# Nanobody swaps against a helix-turn-helix domain

The surface this nanobody covers is a patch of helices and loops, with hydrophobic side chains alongside several charged ones. It belongs to the target, a helix-turn-helix domain from Myroides odoratus. All structures here, and all effects on binding, are computed rather than measured.

Target sequence: MGYHTPTGKYVCIFLTLLKICNYKIIEIMSLKEEIAQKLKARRIELGLTMEELAILVWGDPAKRAQISNYENGKRAFSLDTLELFLEALQMNLILQNK

Starting nanobody: QVQLQESGGGLVQAGGSLRLSCAASGSTFTFLLMGWYRQAPGKQRELVAHSPTRAPTYYADSVKGRFTISRDNAKNTVYLQMNSLKPEDTAVYYCNAMRIGAANRAEHYWGQGTQVTVSS

This is the structural model for those sequences.
């Protein structure tokens, strides 16, 4: 018997010993979701409100709702916007070859 | 220990100008945000202007075009040039600064305030 979580893609892993099917659901996040989650976690770690982050990113406290949309994955980052977030949150983006 | 010290307040006639200064001592780090708030008697403290290090400056609608915020990051000092002053600008003006401290947490600092009085 399988089950769903509301949040992601699923990978079913079968154990076939004695022909018993058990599966483990493994959530795979998109890059957008992973970045949003990491940026939100960093903001919380620093103790910044969404309003304060909006000030640091755009100089405009009224853009608090935009912070929420990015952190919840409702809006994708442009590279320019991502750069502003990384600077405000004191983070680096590192790309590595495999 | 970080301390913020305001100066430049005083009594001025309507239409006049004042320049407020706020110097931070006790820190070698550049603040991510510096700004000015004000509080008139019997009213809530309100944002006047702020200057993030990388983002554009921001002004309350009531002061746009009359007030100019500027920073000298090397000296950890913020200024407020106040022109065309009105009696409604009468308030105690407070300096505010924020940085990410050694514990990897936002730390907020406030000055003791400087009185600005604009007579008609």
């Amino acid at each position: 018997m399988g089950y769903h979580t509301p949040t992601g893609k699923y990978v079913c892993i079968f154990l076939t010993l004695l022909k018993i099917c058990n599966y483990k659901i493994i959530e795979i996040m998109s890059l957008k979701e992973e970045i949003a989650q990491k940026l939100k976690a960093r903001r919380i770690e620093l103790g910044l409100t969404m309003e304060e982050l909006a000030i640091l990113v755009w100089g405009d406290p009224a853009k608090r709702a935009q912070i929420s949309n990015y952190e919840n994955g409702k809006r994708a980052f442009s590279l320019d916007t991502l750069e502003l977030f990384l600077e405000a949150l004191q983070m680096n983006l590192i790309l590595q070859n495999k | 220990q970080v301390q913020l010290q305001e100066s430049g307040g005083g009594l001025v006639q309507a239409g006049g100008s004042l320049r407020l200064s706020c110097a931070a001592s006790g820190s070698t780090f550049t603040f991510l945000l510096m700004g000015w708030y004000r509080q008139a008697p019997g009213k809530q403290r309100e944002l006047v202007a702020h200057s993030p290090t990388r983002a554009p400056t921001y002004y309350a609608d009531s002061v746009k075009g009359r007030f100019t915020i500027s920073r000298d990051n090397a000296k950890n000092t913020v200024y407020l040039q106040m022109n065309s002053l009105k009696p409604e600008d009468t308030a105690v003006y407070y300096c505010n600064a924020m940085r990410i401290g050694a514990a990897n947490r936002a730390e907020h600092y406030w000055g003791q305030g400087t009185q600005v009085t604009v007579s008609s």

At the start, the binder's CDR1 and CDR2 loops meet at target I55, and CDR2 extends to target W58, P61 and E87. CDR3 runs along the target from R42 to L56 and also reaches target Q90. Numbering is sequential along each chain. Every swap is made in the working design, the best binder so far.

## CDR1, CDR2 and the end of CDR3

For this binder, L33H is predicted to hinder binding. Leucine rests against target I55, whereas histidine lies against target L56, and binder A55 loses its contact with target W58. A polar ring may be a poor match for this hydrophobic stretch. L33 stays.

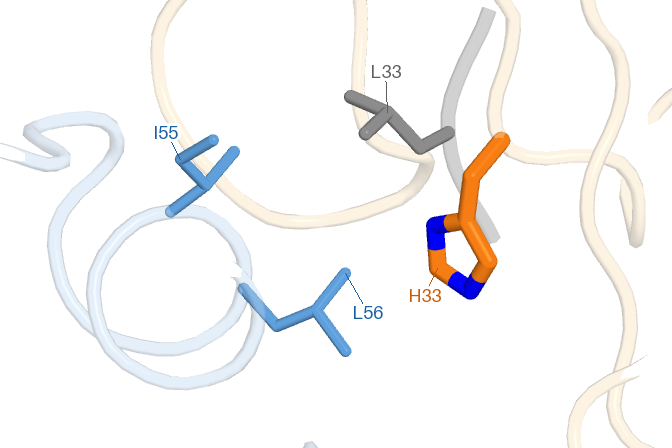
L33H beside target I55 and L56, with the old side chain gray, the new one orange and target residues blue. Here and below, any dashes link polar atoms that lie close in one sampled model; the text counts only contacts that most of the models share.

According to the prediction, P52W/P56Y makes the binder far worse at holding the target. Binder P52 sits against target I55, while binder P56 only grazes target W58 and G59. With both replaced, the binder cannot be placed reliably. The aromatics may crowd the surface or reshape CDR2, but neither can be blamed alone, and both are dropped.

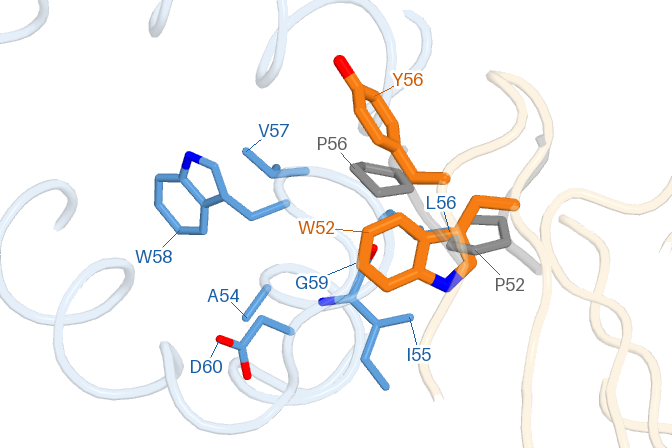
P52W/P56Y laid onto the earlier pose, with target residues A54 through D60.

What H108K does, basically, is leave predicted binding about where it is. A hydrogen bond to target E52 becomes a salt bridge with some packing, and binder L47 meets target P61. These contacts bring no clear net benefit, so H108 remains.

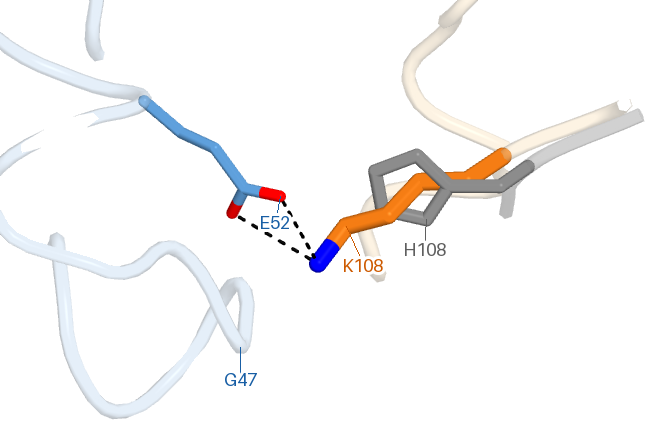
H108K with target G47 and E52.

The binder is changed by L32F/H50I, and what follows for modelled binding is severe impairment. Beforehand, binder L32 brushes target L56 and Q90, and binder H50 leans on target I55. The new design has no dependable pose, so contacts cannot show which swap is responsible. Neither is kept.

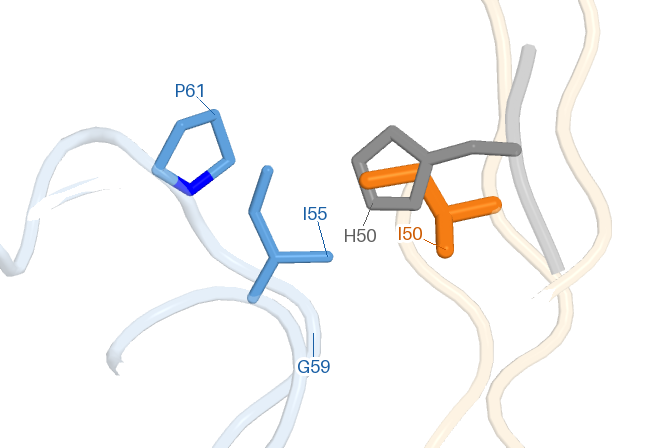
H50I with target I55, G59 and P61.

As a result of F29G, predicted affinity toward the target is gained. Neither residue at this CDR1 position touches the target consistently, so the contacts do not explain the gain. An indirect effect on loop shape is possible. G29 enters the working design.

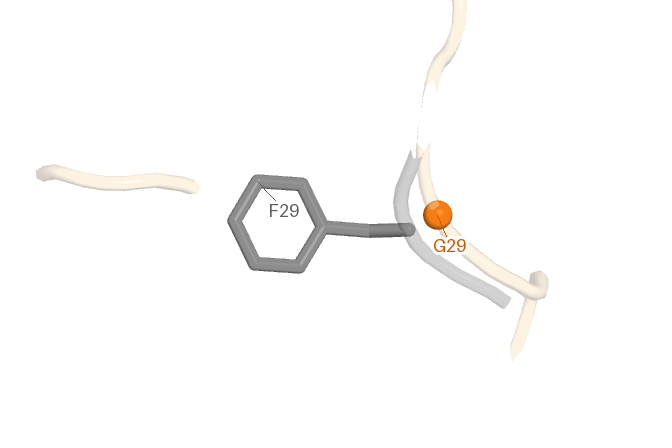
F29G, with no target residue near enough to draw.

## Polar contacts and the neighbouring CDR1 patch

For this binder, L33A/R105Q hinders computed binding. Alanine gives up the contact with target I55 and only skims target L56. Glutamine keeps arginine's hydrogen bond to the backbone of target E45 but loses its packing against target L46. Binder M98 moves from target L48 to E52, and binder Y58 picks up target G59 and D60. Lost hydrophobic contact may outweigh these additions, and the pair is set aside.

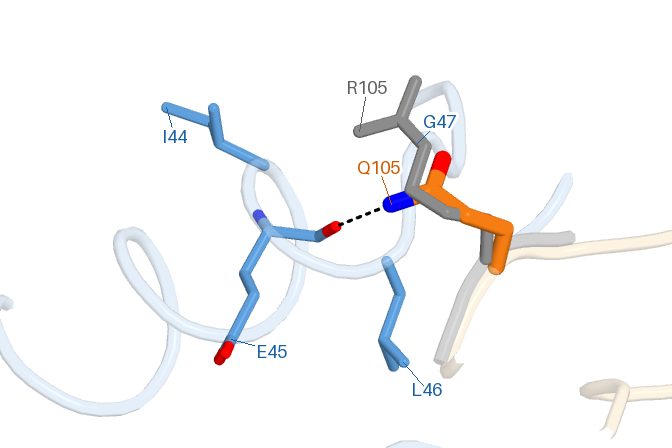
R105Q with target I44, E45, L46 and G47.

According to the prediction, R54H makes the binder better at holding the target. Both side chains lie against target E87, but arginine's salt bridge becomes a hydrogen bond from histidine. The compact ring may cost less to fix in place than a long, flexible arginine, making up for the lost charge pair. H54 is carried forward.

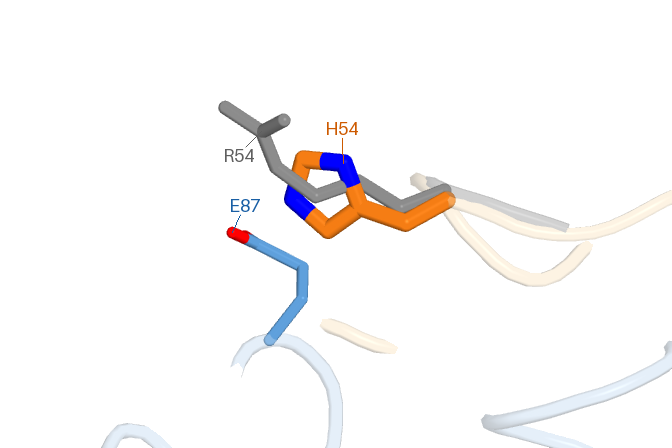
R54H with target E87.

What N104G does is leave modelled binding essentially unchanged. Asparagine hydrogen-bonds to target R42 and E45, while glycine makes only glancing contact with target E45 and L46. Those bonds may be worth little because water can replace them. The working design keeps N104.

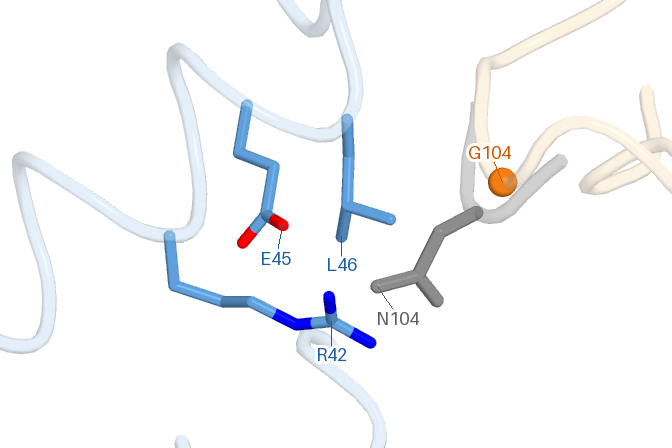
N104G with target R42, E45 and L46.

The swaps L32D/L33I/N104W are followed by a large impairment of predicted binding. Tryptophan trades the hydrogen bonds at position 104 for packing against target L46 and Q90. Binder I33 reaches target L56 as well as I55, and binder H108 adds packing against target E52. However, binder H54 loses target E87, and binder A106 loses target L48. These losses may contribute, as may the charge that binder D32 brings to the edge of target L56. All three swaps are dropped.

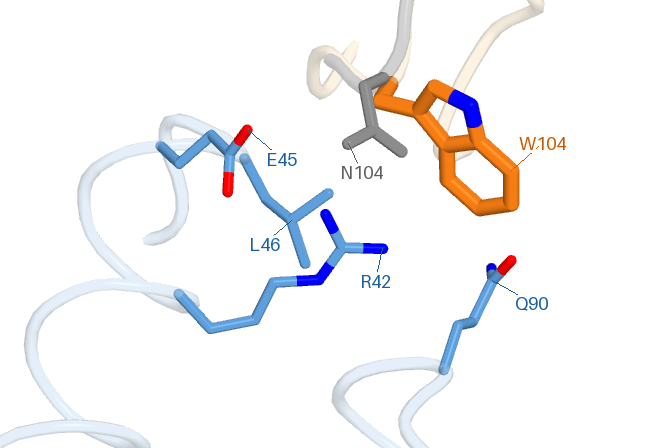
N104W with target R42, E45, L46 and Q90.

As a result of L32I/Y58M/N104E, the binder gains computed affinity. Isoleucine settles against target L56, which leucine only brushes. Methionine preserves tyrosine's contact with target P61, and glutamate replaces asparagine's hydrogen bonds with a salt bridge to target R42. Binder P56 also meets target W58. Closer packing and charge pairing are both plausible causes, though no swap is isolated. All three join the working design.

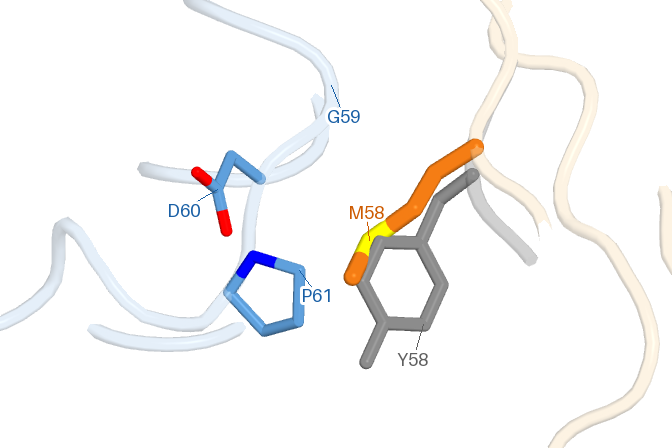
Y58M with target G59, D60 and P61.

## Around the target helix bearing E52 and I55

For this binder, M98L is predicted to be roughly binding-neutral. Methionine lies across target L48 and L56, which the shorter leucine hardly reaches. Binder H108 gains packing against target E52, while binder P56 loses target W58. The site seems to tolerate the looser fit, but M98 stays.

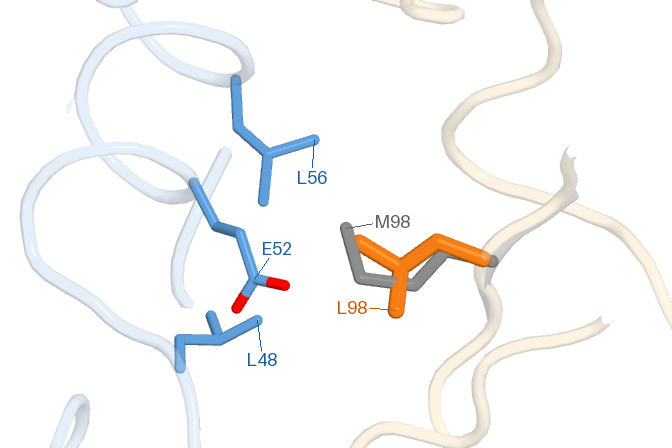
M98L with target L48, E52 and L56.

According to the prediction, H50L/H108R improves the binder's hold on the target. Leucine keeps the contact with target I55 and adds target P61, spanning two nonpolar side chains. Arginine turns the hydrogen bond with target E52 into a salt bridge and also hydrogen-bonds to the backbone of target G47. Binder M98 shifts from target L56 to E52, and binder P56 leaves target W58.

Either swap could supply the gain. Since H108K makes the salt bridge without clear benefit, that charge pair alone is an unlikely explanation. Both swaps are adopted.

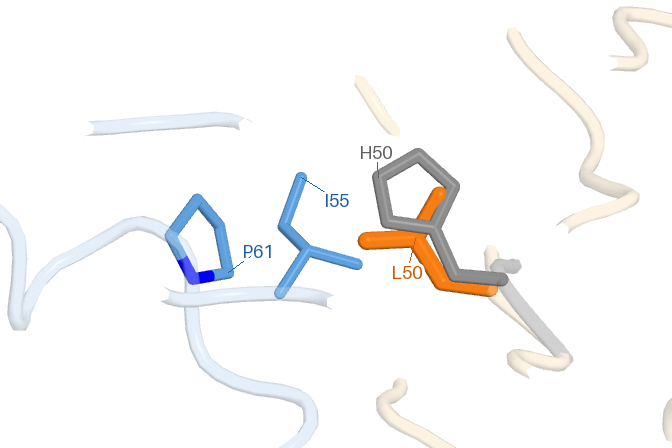
H50L with target I55 and P61.

What L50Y/R105P does is sharply reduce predicted binding. Tyrosine holds target I55 but loses target P61. Proline, like arginine in the working design, scarcely contacts target E45 and L46. Binder L33 gains target L56, and binder M98 loses target E52. Tyrosine may fit poorly, or proline may strain the CDR3 backbone; this design cannot separate the two. Neither goes forward.

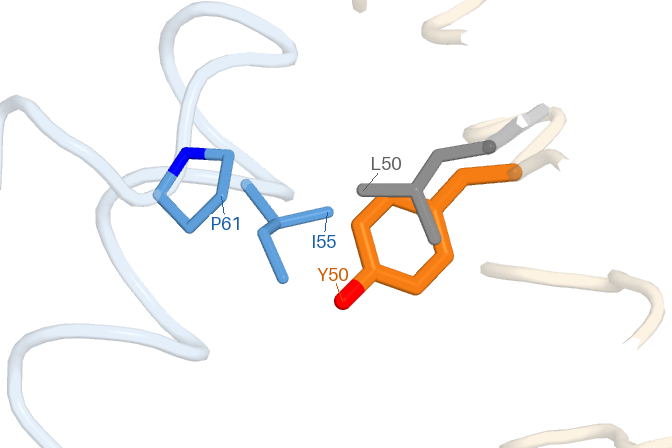
L50Y with target I55 and P61.

## The flanks held by CDR2 and CDR3

The binder is changed by H54T/A106L, and computed binding is greatly impaired. In the working design, binder H54 hydrogen-bonds to target E87, while binder A106 pairs backbone to backbone with target L46 and nestles against target L48. No trustworthy pose emerges after the swaps. Threonine may be too short for its partner, or leucine too bulky where the backbones meet. The working design stands.

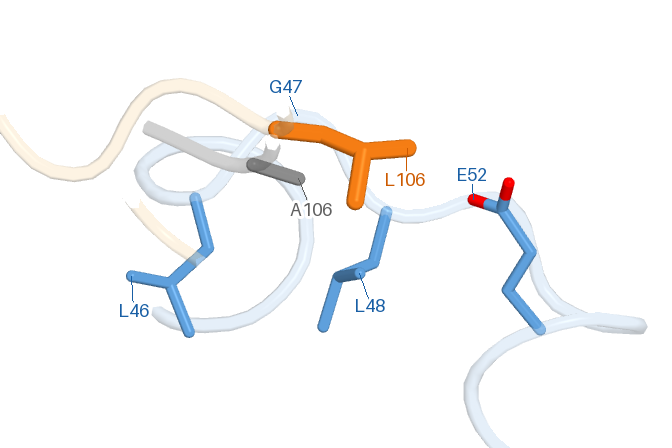
A106L laid onto the earlier pose, with target L46, G47, L48 and E52.

With E104D, predicted affinity is neither clearly gained nor lost. Aspartate keeps the salt bridge to target R42 and adds packing against target L46, but sits near the like charge of target E45. These effects may cancel, and E104 is retained.

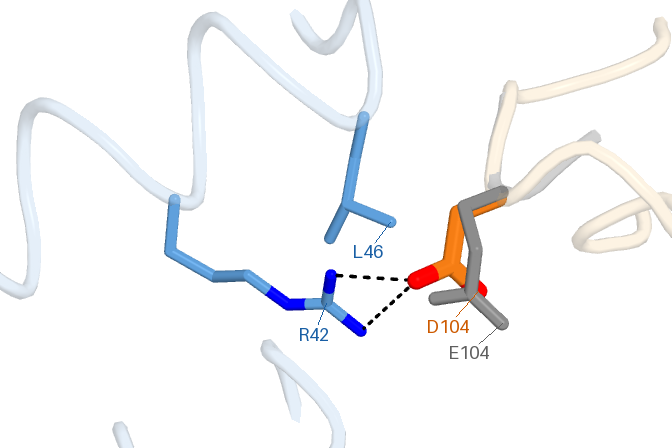
E104D with target R42 and L46.

For this binder, A55V hinders modelled binding. Alanine fits against target W58, whereas valine makes only faint contact with target I55 through G59 and L84. The branched side chain is probably too large to sit closely on the tryptophan, so A55 stays.

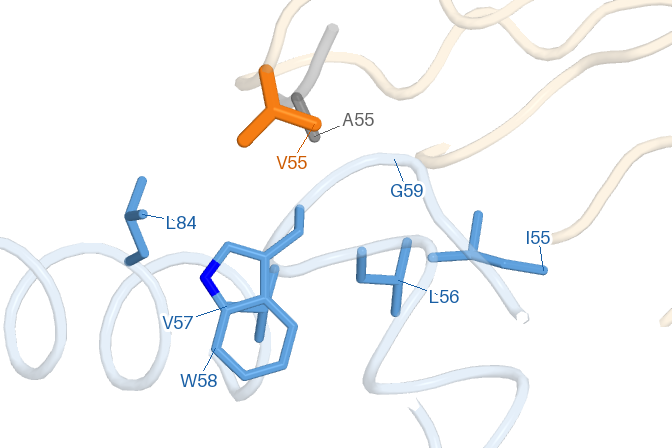
A55V with target I55 through G59 and L84.

## The whole interface

The best design carries F29G/L32I/H50L/R54H/Y58M/N104E/H108R. It is predicted to bind far better than the starting nanobody, and its interface is modelled with confidence.

Final sequence: QVQLQESGGGLVQAGGSLRLSCAASGSTGTFILMGWYRQAPGKQRELVALSPTHAPTMYADSVKGRFTISRDNAKNTVYLQMNSLKPEDTAVYYCNAMRIGAAERAERYWGQGTQVTVSS

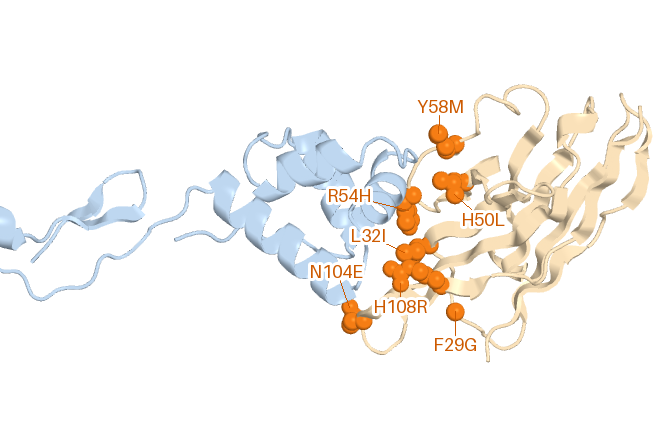
The final complex, with the target pale blue, the binder pale orange and side chains that differ from the start as orange spheres.

The predictions favor mostly aliphatic side chains over the target's hydrophobic patch. Binder L33, L50 and P52 surround target I55, binder I32 covers target L56, and binder L47, L50 and M58 meet target P61. In CDR3, binder I100 rests on target L46 and Q90. Binder M98 lies against target L48 and E52, with leucine tolerated in an earlier design.

They also favor small residues at close approaches: binder A55 against target W58 and, less certainly, binder A106 beside target L46 and L48. Away from the contacts, glycine is preferred to phenylalanine at binder position 29.

Among polar partners, histidine at binder position 54 suits target E87 better than arginine does. Binder E104 pairs with target R42, where aspartate does about as well, and binder R108 engages target E52 and the backbone of target G47. E104 and R108 each arrive with other swaps, so their individual worth is uncertain.

The predictions argue against histidine at binder position 33 and valine at 55. They also disfavor the combinations that put aromatics at 32, 52, 56 or 104, isoleucine or tyrosine at 50, proline at 105 or leucine at 106, without singling out a culprit. On this surface, they favor close fit over added bulk.